Q: How does a small helical protein grip a surface where acidic side chains surround a few nonpolar ones?

A: It has to cover the nonpolar groups while leaving the carboxylates access to water or polar partners. Here that surface belongs to a signal recognition particle protein from Hyphomicrobiales, possibly a single domain of it. All structures and outcomes that follow are computed predictions, not measurements.

Q: The target sequence is MADTNYDLAESLGNLIAAEEFCDLSYNQDAIASFIEQKVPADDLEFVNSLDTDILYASDQLSEMSGSRKTAFCTQIKRTAKHYGFSK

The binder starts as SFKDVEAELMVRLKAIIHEAAENGELPPEKVDAAINRANRILHVKLLKLERAGVKLEELTEAQKQRLIDEVLKQMQ

Structure prediction before any mutation:
């Protein structure tokens, strides 16, 4: 209960926010399976933390352009594949 | 501006987090993570207020203290 994985919420939030920014399309079932595996069913704070992190990351990404965006999205594609969210 | 109000409130939040560490309520190695998390929560709360039409420069001290209290409560 008190041991919400905030590092995971941040990492996952960054990855989710980047989906539209990088023109990616994640497998929604894979995301659901990942959360079911990593997050206890009774950890409601994880969802609040994840929502915060998605909104924060989305706002930060709006300032990124050019070669920074290319480098960022290149790495996001690799990370999403590693997590199984994309093929 | 948004950044000015955010920076002002983060000075207060950093002081609270450092005091908690000095009092043994927070391990010193977790201070940076706590500051980062406080900043993310504050940023999103200010974004939501701004999107709701609130002029952040017009926040009263009571409203600023309420925001700080809300950030700390969410961190628990």
């Amino acid at each position: 209960m008190a041991d919400t994985n905030y590092d995971l919420a941040e990492s996952l939030g960054n990855l989710i926010a980047a989906e539209e920014f990088c023109d990616l399309s994640y497998n929604q079932d894979a995301i659901a399976s990942f959360i079911e595996q990593k997050v206890p069913a009774d950890d409601l704070e994880f969802v609040n933390s994840l929502d915060t992190d998605i909104l924060y990351a989305s706002d930060q990404l709006s300032e990124m352009s050019g070669s920074r965006k290319t480098a960022f999205c290149t790495q996001i594609k690799r990370t999403a594949k590693h997590y199984g969210f994309s093929k | 501006s948004f950044k000015d109000v955010e920076a002002e409130l983060m000075v207060r939040l950093k002081a609270i987090i450092h005091e908690a560490a000095e009092n043994g309520e927070l391990p010193p190695e977790k201070v940076d993570a706590a500051i980062n998390r406080a900043n993310r929560i504050l940023h999103v709360k200010l974004l939501k207020l701004e999107r709701a039409g609130v002029k952040l420069e017009e926040l009263t001290e009571a409203q600023k203290q309420r925001l700080i209290d809300e950030v700390l409560k969410q961190m628990q």

How do they meet?

A: Mostly through the binder's second helix. Its Arg37 and Arg40 pair with target acids, while His43, Val44 and Leu47 lie along the target's helical stretch from Thr52 to Asp59. From the binder's third helix, Gln74 hydrogen-bonds to that same Thr52.

Q: What happens with Arg37Leu and Ile41Met in the binder?

A: Predicted affinity decreases, and no reliable pose emerges. Arg37 packs against and hydrogen-bonds to target Tyr6 and forms a salt bridge with Glu45, whereas Ile41 only grazes target Thr52. Leucine cannot make those polar bonds, a likely cost, though methionine may contribute.

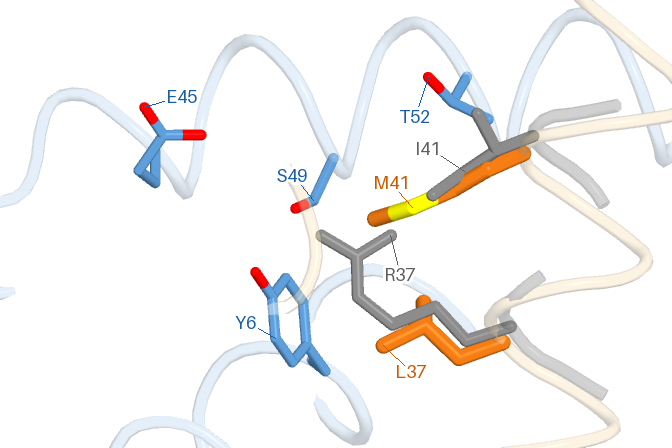
Arg37Leu and Ile41Met near target Tyr6, Glu45 and Thr52, with old side chains gray, new ones orange and target residues blue. The close-ups each come from a single predicted structure, whose polar contacts are dashed; some don't hold up in repeat predictions, and the text doesn't count them.

Q: And Arg40Leu?

A: This is predicted to be strongly deleterious. Arg40 lies against target Glu10 and Tyr56 and forms salt bridges with Glu10 and Asp53. Leucine presumably leaves both acids without a partner, and the binder's placement becomes uncertain.

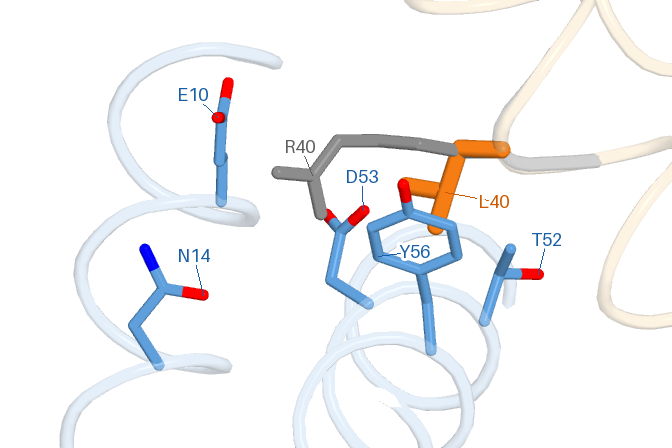
Arg40Leu, laid onto the earlier pose, near target Glu10, Asp53 and Tyr56.

Q: How does Gln74Arg fare?

A: Predicted affinity increases, and this becomes the working design. Arginine keeps glutamine's hydrogen bond to target Thr52, so the contacts alone do not explain the gain. Its positive charge may suit the acidic surroundings.

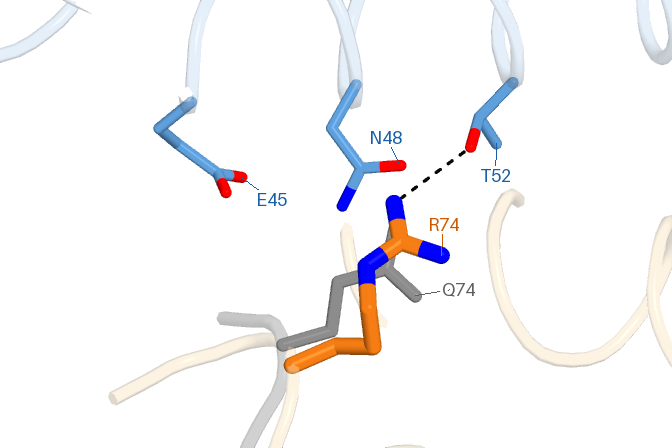
Gln74Arg beside target Glu45, Asn48 and Thr52.

Q: What about Glu6Lys with Leu72Val?

A: The variant ranks higher, and both substitutions enter the working design. Lys6, on the first helix, brushes target Tyr56, where glutamate had no steady contact; position 72 has none before or after. Target Glu45 now pairs with Arg74 instead of Arg37. Reversing a negative charge near an acidic target could help, but neither substitution is tested alone.

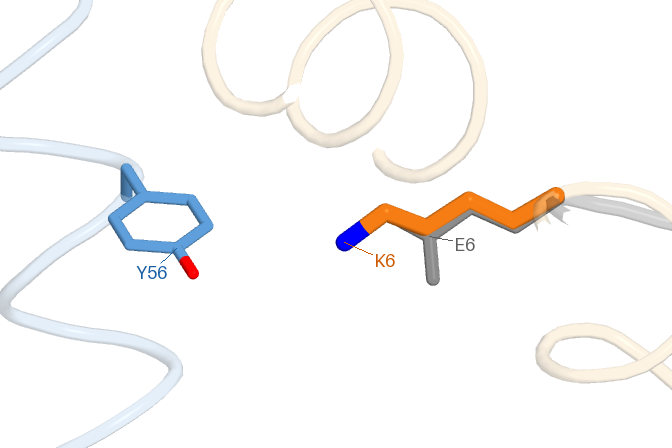
Glu6Lys near target Tyr56.

Q: And Lys30Gly, Arg37Asp, Arg40Asn and His43Leu together?

A: Predicted affinity decreases sharply, with no dependable pose. Lys30 has no steady contact, but both arginines sit at the interface, and His43 packs on target Tyr56 and hydrogen-bonds to Asp59. Removing three positive charges and adding an acid probably hurts, as may losing histidine's bond.

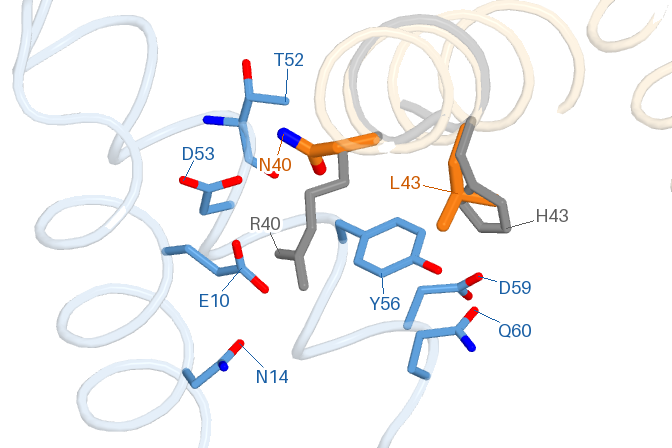
Arg40Asn and His43Leu, laid onto the earlier pose, near target Glu10, Asp53, Tyr56 and Asp59.

Q: What comes of Arg40His with Gln63Glu?

A: This variant ranks far lower and cannot be placed with confidence. Histidine is shorter than arginine and usually neutral, so it is unlikely to bridge both target Glu10 and Asp53. Position 63 has no steady contact but gains a negative charge, so the cause could be shared.

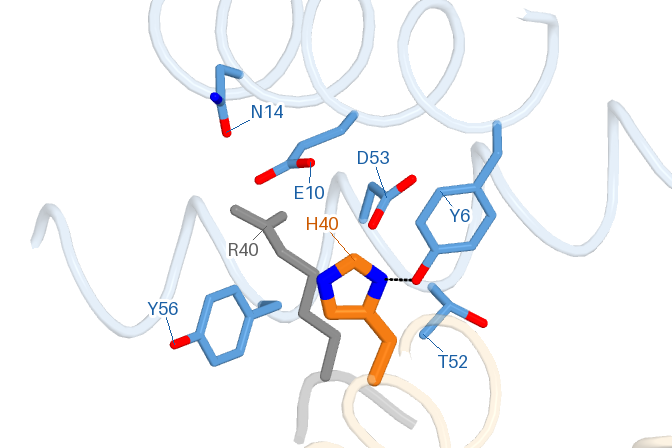
Arg40His near target Glu10, Asp53 and Tyr56.

Q: And Asn36Lys?

A: It is predicted to be neutral and is not kept. Asparagine hardly reaches target Glu10, while lysine forms a salt bridge with it. Target Glu45 also switches from Arg74 back to Arg37. The new bridge may add little because Arg40 already pairs with Glu10.

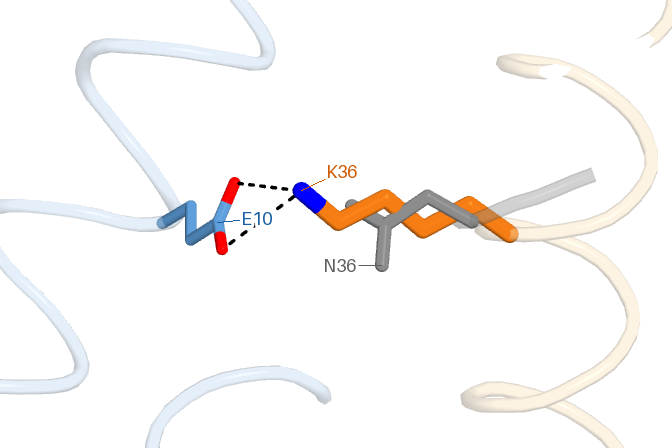
Asn36Lys beside target Glu10.

Q: What about Arg37Gly, Arg40Asn, Val44Glu and Arg74Ile?

A: The combination is predicted to be highly deleterious, and the pose is unresolved. The arginines that engage target Tyr6, Glu10, Glu45, Thr52 and Asp53 are gone. A carboxylate also replaces Val44, which nestles against target Thr52, Leu55 and Tyr56. Any of these could be costly.

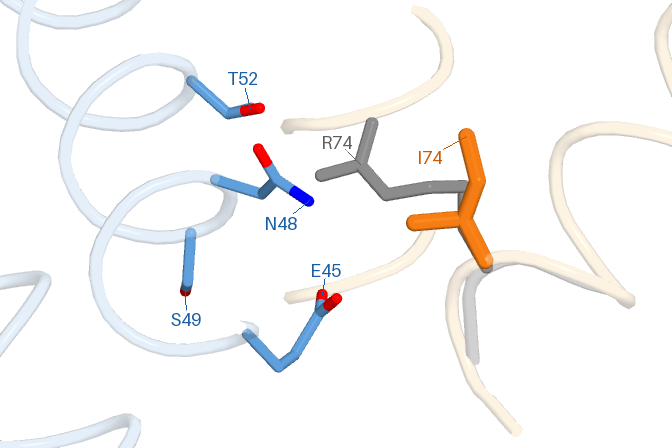
Arg74Ile, laid onto the earlier pose, near target Glu45, Asn48 and Thr52.

Q: How does Arg40Phe do?

A: Predicted affinity decreases greatly, without a trustworthy pose. A phenyl ring might pack on target Tyr56, but it offers Glu10 and Asp53 neither charge nor hydrogen bonds. As with leucine, the inference is that this position needs a polar donor.

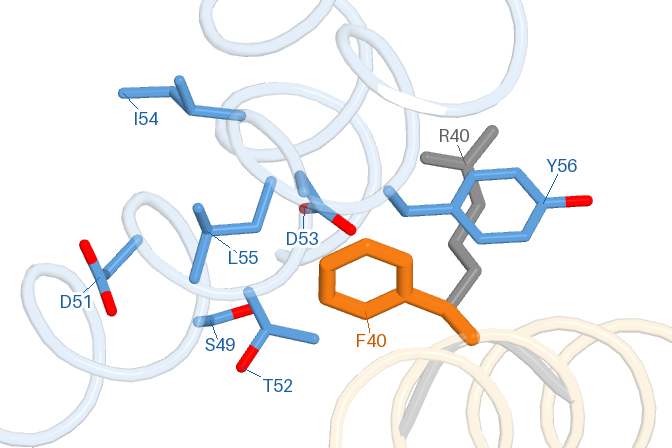
Arg40Phe, laid onto the earlier pose, near target Asp53 and Tyr56.

Q: And Lys30His with Arg74Thr?

A: That pair ranks lower. Position 30 makes no steady contact either way, while threonine loses Arg74's salt bridge to target Glu45 and hydrogen bond to Thr52. The short side chain at 74 is the likelier cause.

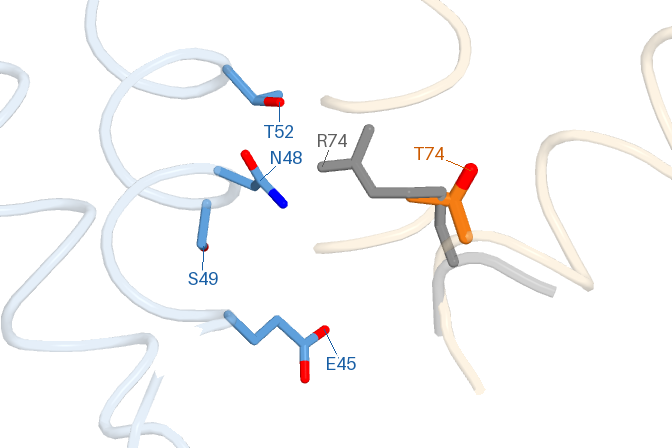
Arg74Thr near target Glu45 and Thr52.

Q: What do Asn39Val and Val44Phe do?

A: Predicted affinity decreases steeply, and no clear pose forms. Asn39 only skims target Tyr56, whereas Val44 fits against Thr52, Leu55 and Tyr56. Phenylalanine may be too bulky for that spot, although losing the amide at 39 could also matter.

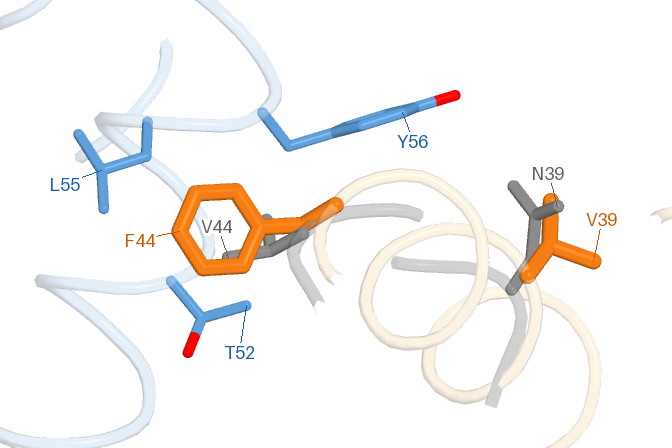
Val44Phe and Asn39Val near target Thr52, Leu55 and Tyr56.

Q: What about Asn36Lys, Arg40His, Glu50Asp and Arg66Gln?

A: The set is predicted to be beneficial, and all four join the working design. Lys36 packs against target Glu10 and forms a salt bridge with it, while His40 hydrogen-bonds to Asp53 and packs on Tyr56. Positions 50 and 66 have no steady contacts before or after.

The two interface residues seem to divide Arg40's former job. That would explain why histidine fares poorly earlier, without Lys36, and why lysine adds little beside Arg40. The accompanying substitutions differ, however, so this remains an inference.

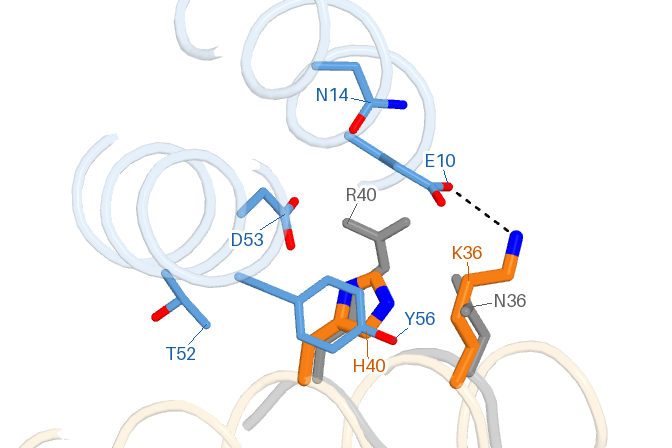
Arg40His and Asn36Lys near target Glu10, Asp53 and Tyr56.

Q: And Lys6Arg with Lys36Gln?

A: The variant ranks much lower, with no convincing pose. Position 6 keeps its charge and has only a glancing contact with target Tyr56 to lose. Glutamine cannot reproduce Lys36's salt bridge, probably leaving target Glu10 uncompensated now that Arg40 is gone.

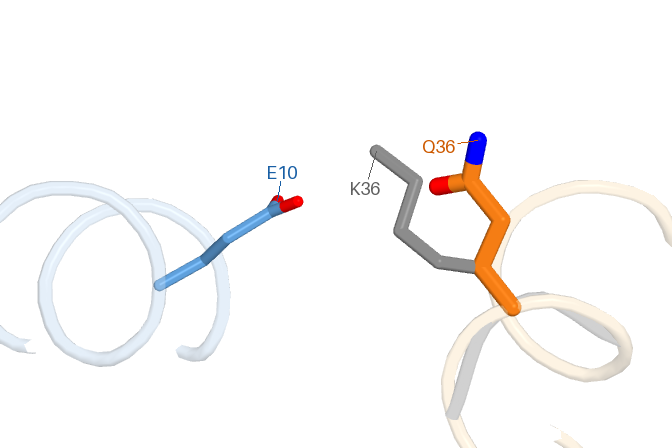
Lys36Gln, laid onto the earlier pose, near target Glu10.

Q: What follows from Lys6Glu, Ile41Ala, Leu47Asn and Arg74His?

A: A large decrease in predicted affinity, and an uncertain placement. In the working design, Leu47 packs on target Asp59, and Arg74 hydrogen-bonds to Thr52 and the backbone of Asn48. Shorter side chains may miss those contacts, while Glu6 restores a negative charge and Ala41 gives up a light touch on target Thr52. Their shares cannot be separated.

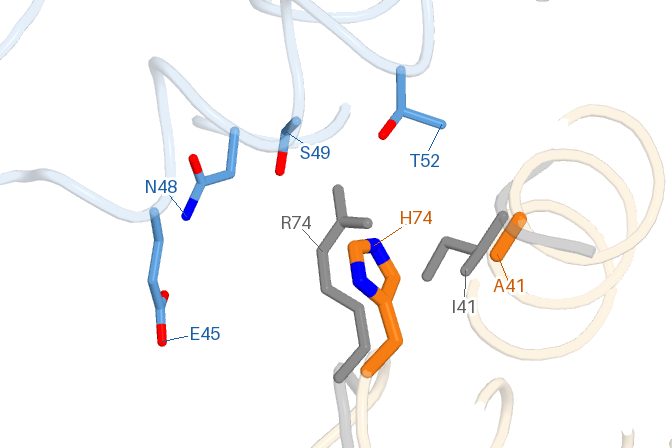
Arg74His and Ile41Ala near target Asn48 and Thr52.

Q: And Lys6Gln, Lys36Asn, His40Arg and Arg74Gln?

A: These are predicted to be strongly deleterious. Arg40 regains its salt bridges with target Glu10 and Asp53, but Asn36 scarcely meets Glu10, Gln74 only brushes Glu45 and Thr52, and Gln6 has no steady contact. Binder Asn39 also loses the hydrogen bond it makes to target Tyr56 in the working design. Arg40 apparently cannot offset these combined losses.

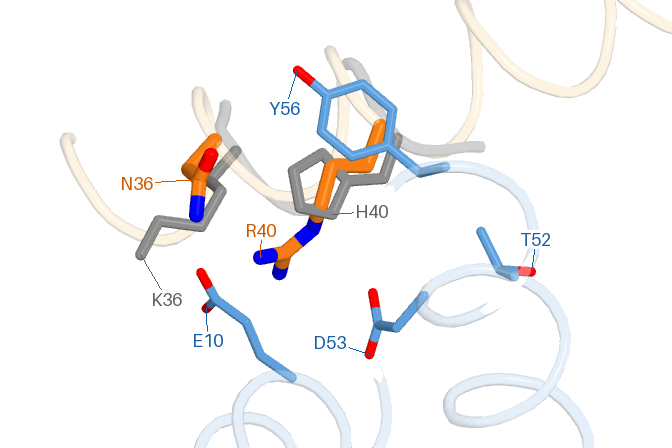
His40Arg and Lys36Asn near target Glu10, Asp53 and Tyr56.

Q: How about Lys6Val with His43Glu?

A: Predicted affinity decreases markedly, leaving no credible pose. His43 rests on target Tyr56 and hydrogen-bonds to Asp59, so glutamate there would probably set one carboxylate against another. Valine also removes the positive charge at 6.

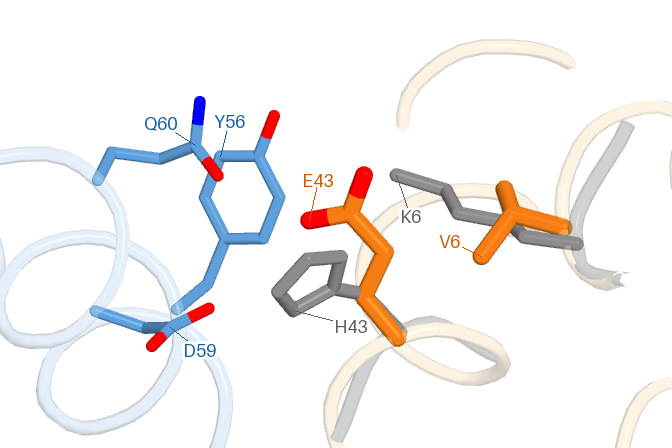
His43Glu and Lys6Val, laid onto the earlier pose, near target Tyr56 and Asp59.

Q: And His40Gln with Val44Tyr?

A: This ranks far lower and yields no reliable pose. Glutamine could still hydrogen-bond to target Asp53, but lacks histidine's ring for packing on Tyr56. Tyrosine, like phenylalanine, may overfill Val44's place against target Thr52, Leu55 and Tyr56. Either could be responsible.

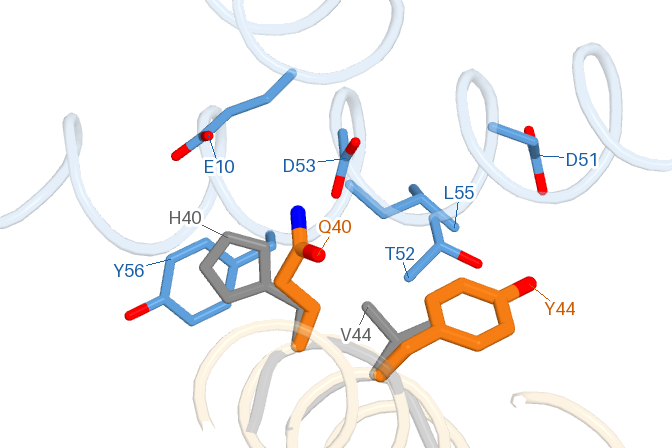
His40Gln and Val44Tyr, laid onto the earlier pose, near target Asp53, Leu55 and Tyr56.

Q: Which design ranks highest overall?

A: The one carrying Glu6Lys, Asn36Lys, Arg40His, Glu50Asp, Arg66Gln, Leu72Val and Gln74Arg. It ranks far higher than the start, and its interface is predicted with confidence.

Its sequence is SFKDVKAELMVRLKAIIHEAAENGELPPEKVDAAIKRANHILHVKLLKLDRAGVKLEELTEAQKQQLIDEVVKRMQ

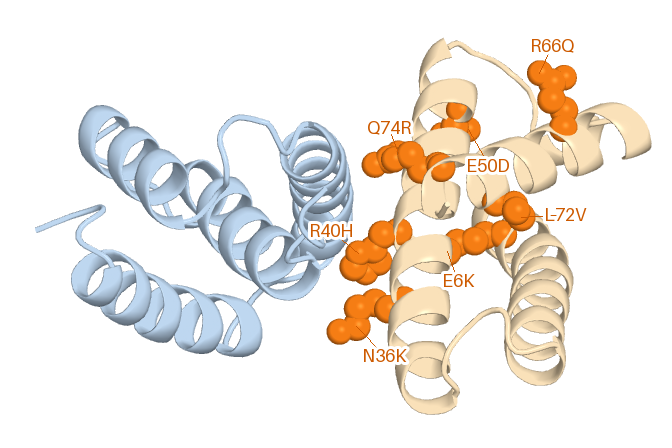
The whole final complex, with the target pale blue, the binder pale orange and side chains that differ from the start as orange spheres.

Q: What does this target want from a binder?

A: The predictions favor positive or hydrogen-bonding partners for its acids, arranged around a compact nonpolar contact. Binder Lys36 pairs with target Glu10, and Arg37 with Glu45 while packing on Tyr6. Binder His40 and His43 pack on target Tyr56 and hydrogen-bond to Asp53 and Asp59 respectively, with Asn39 also bonding to Tyr56. Binder Val44 covers target Thr52, Leu55 and Tyr56, and Leu47 rests on Asp59. Arginine's long reach suits position 74, beside target Asn48 and Thr52.

The predictions disfavor a hydrocarbon side chain at 40, and histidine there appears to need a positive neighbor for target Glu10. On weaker evidence, since these substitutions come in groups, they also argue against aromatic bulk at 44, short side chains at 74, and acids at binder positions 6, 37, 43 and 44.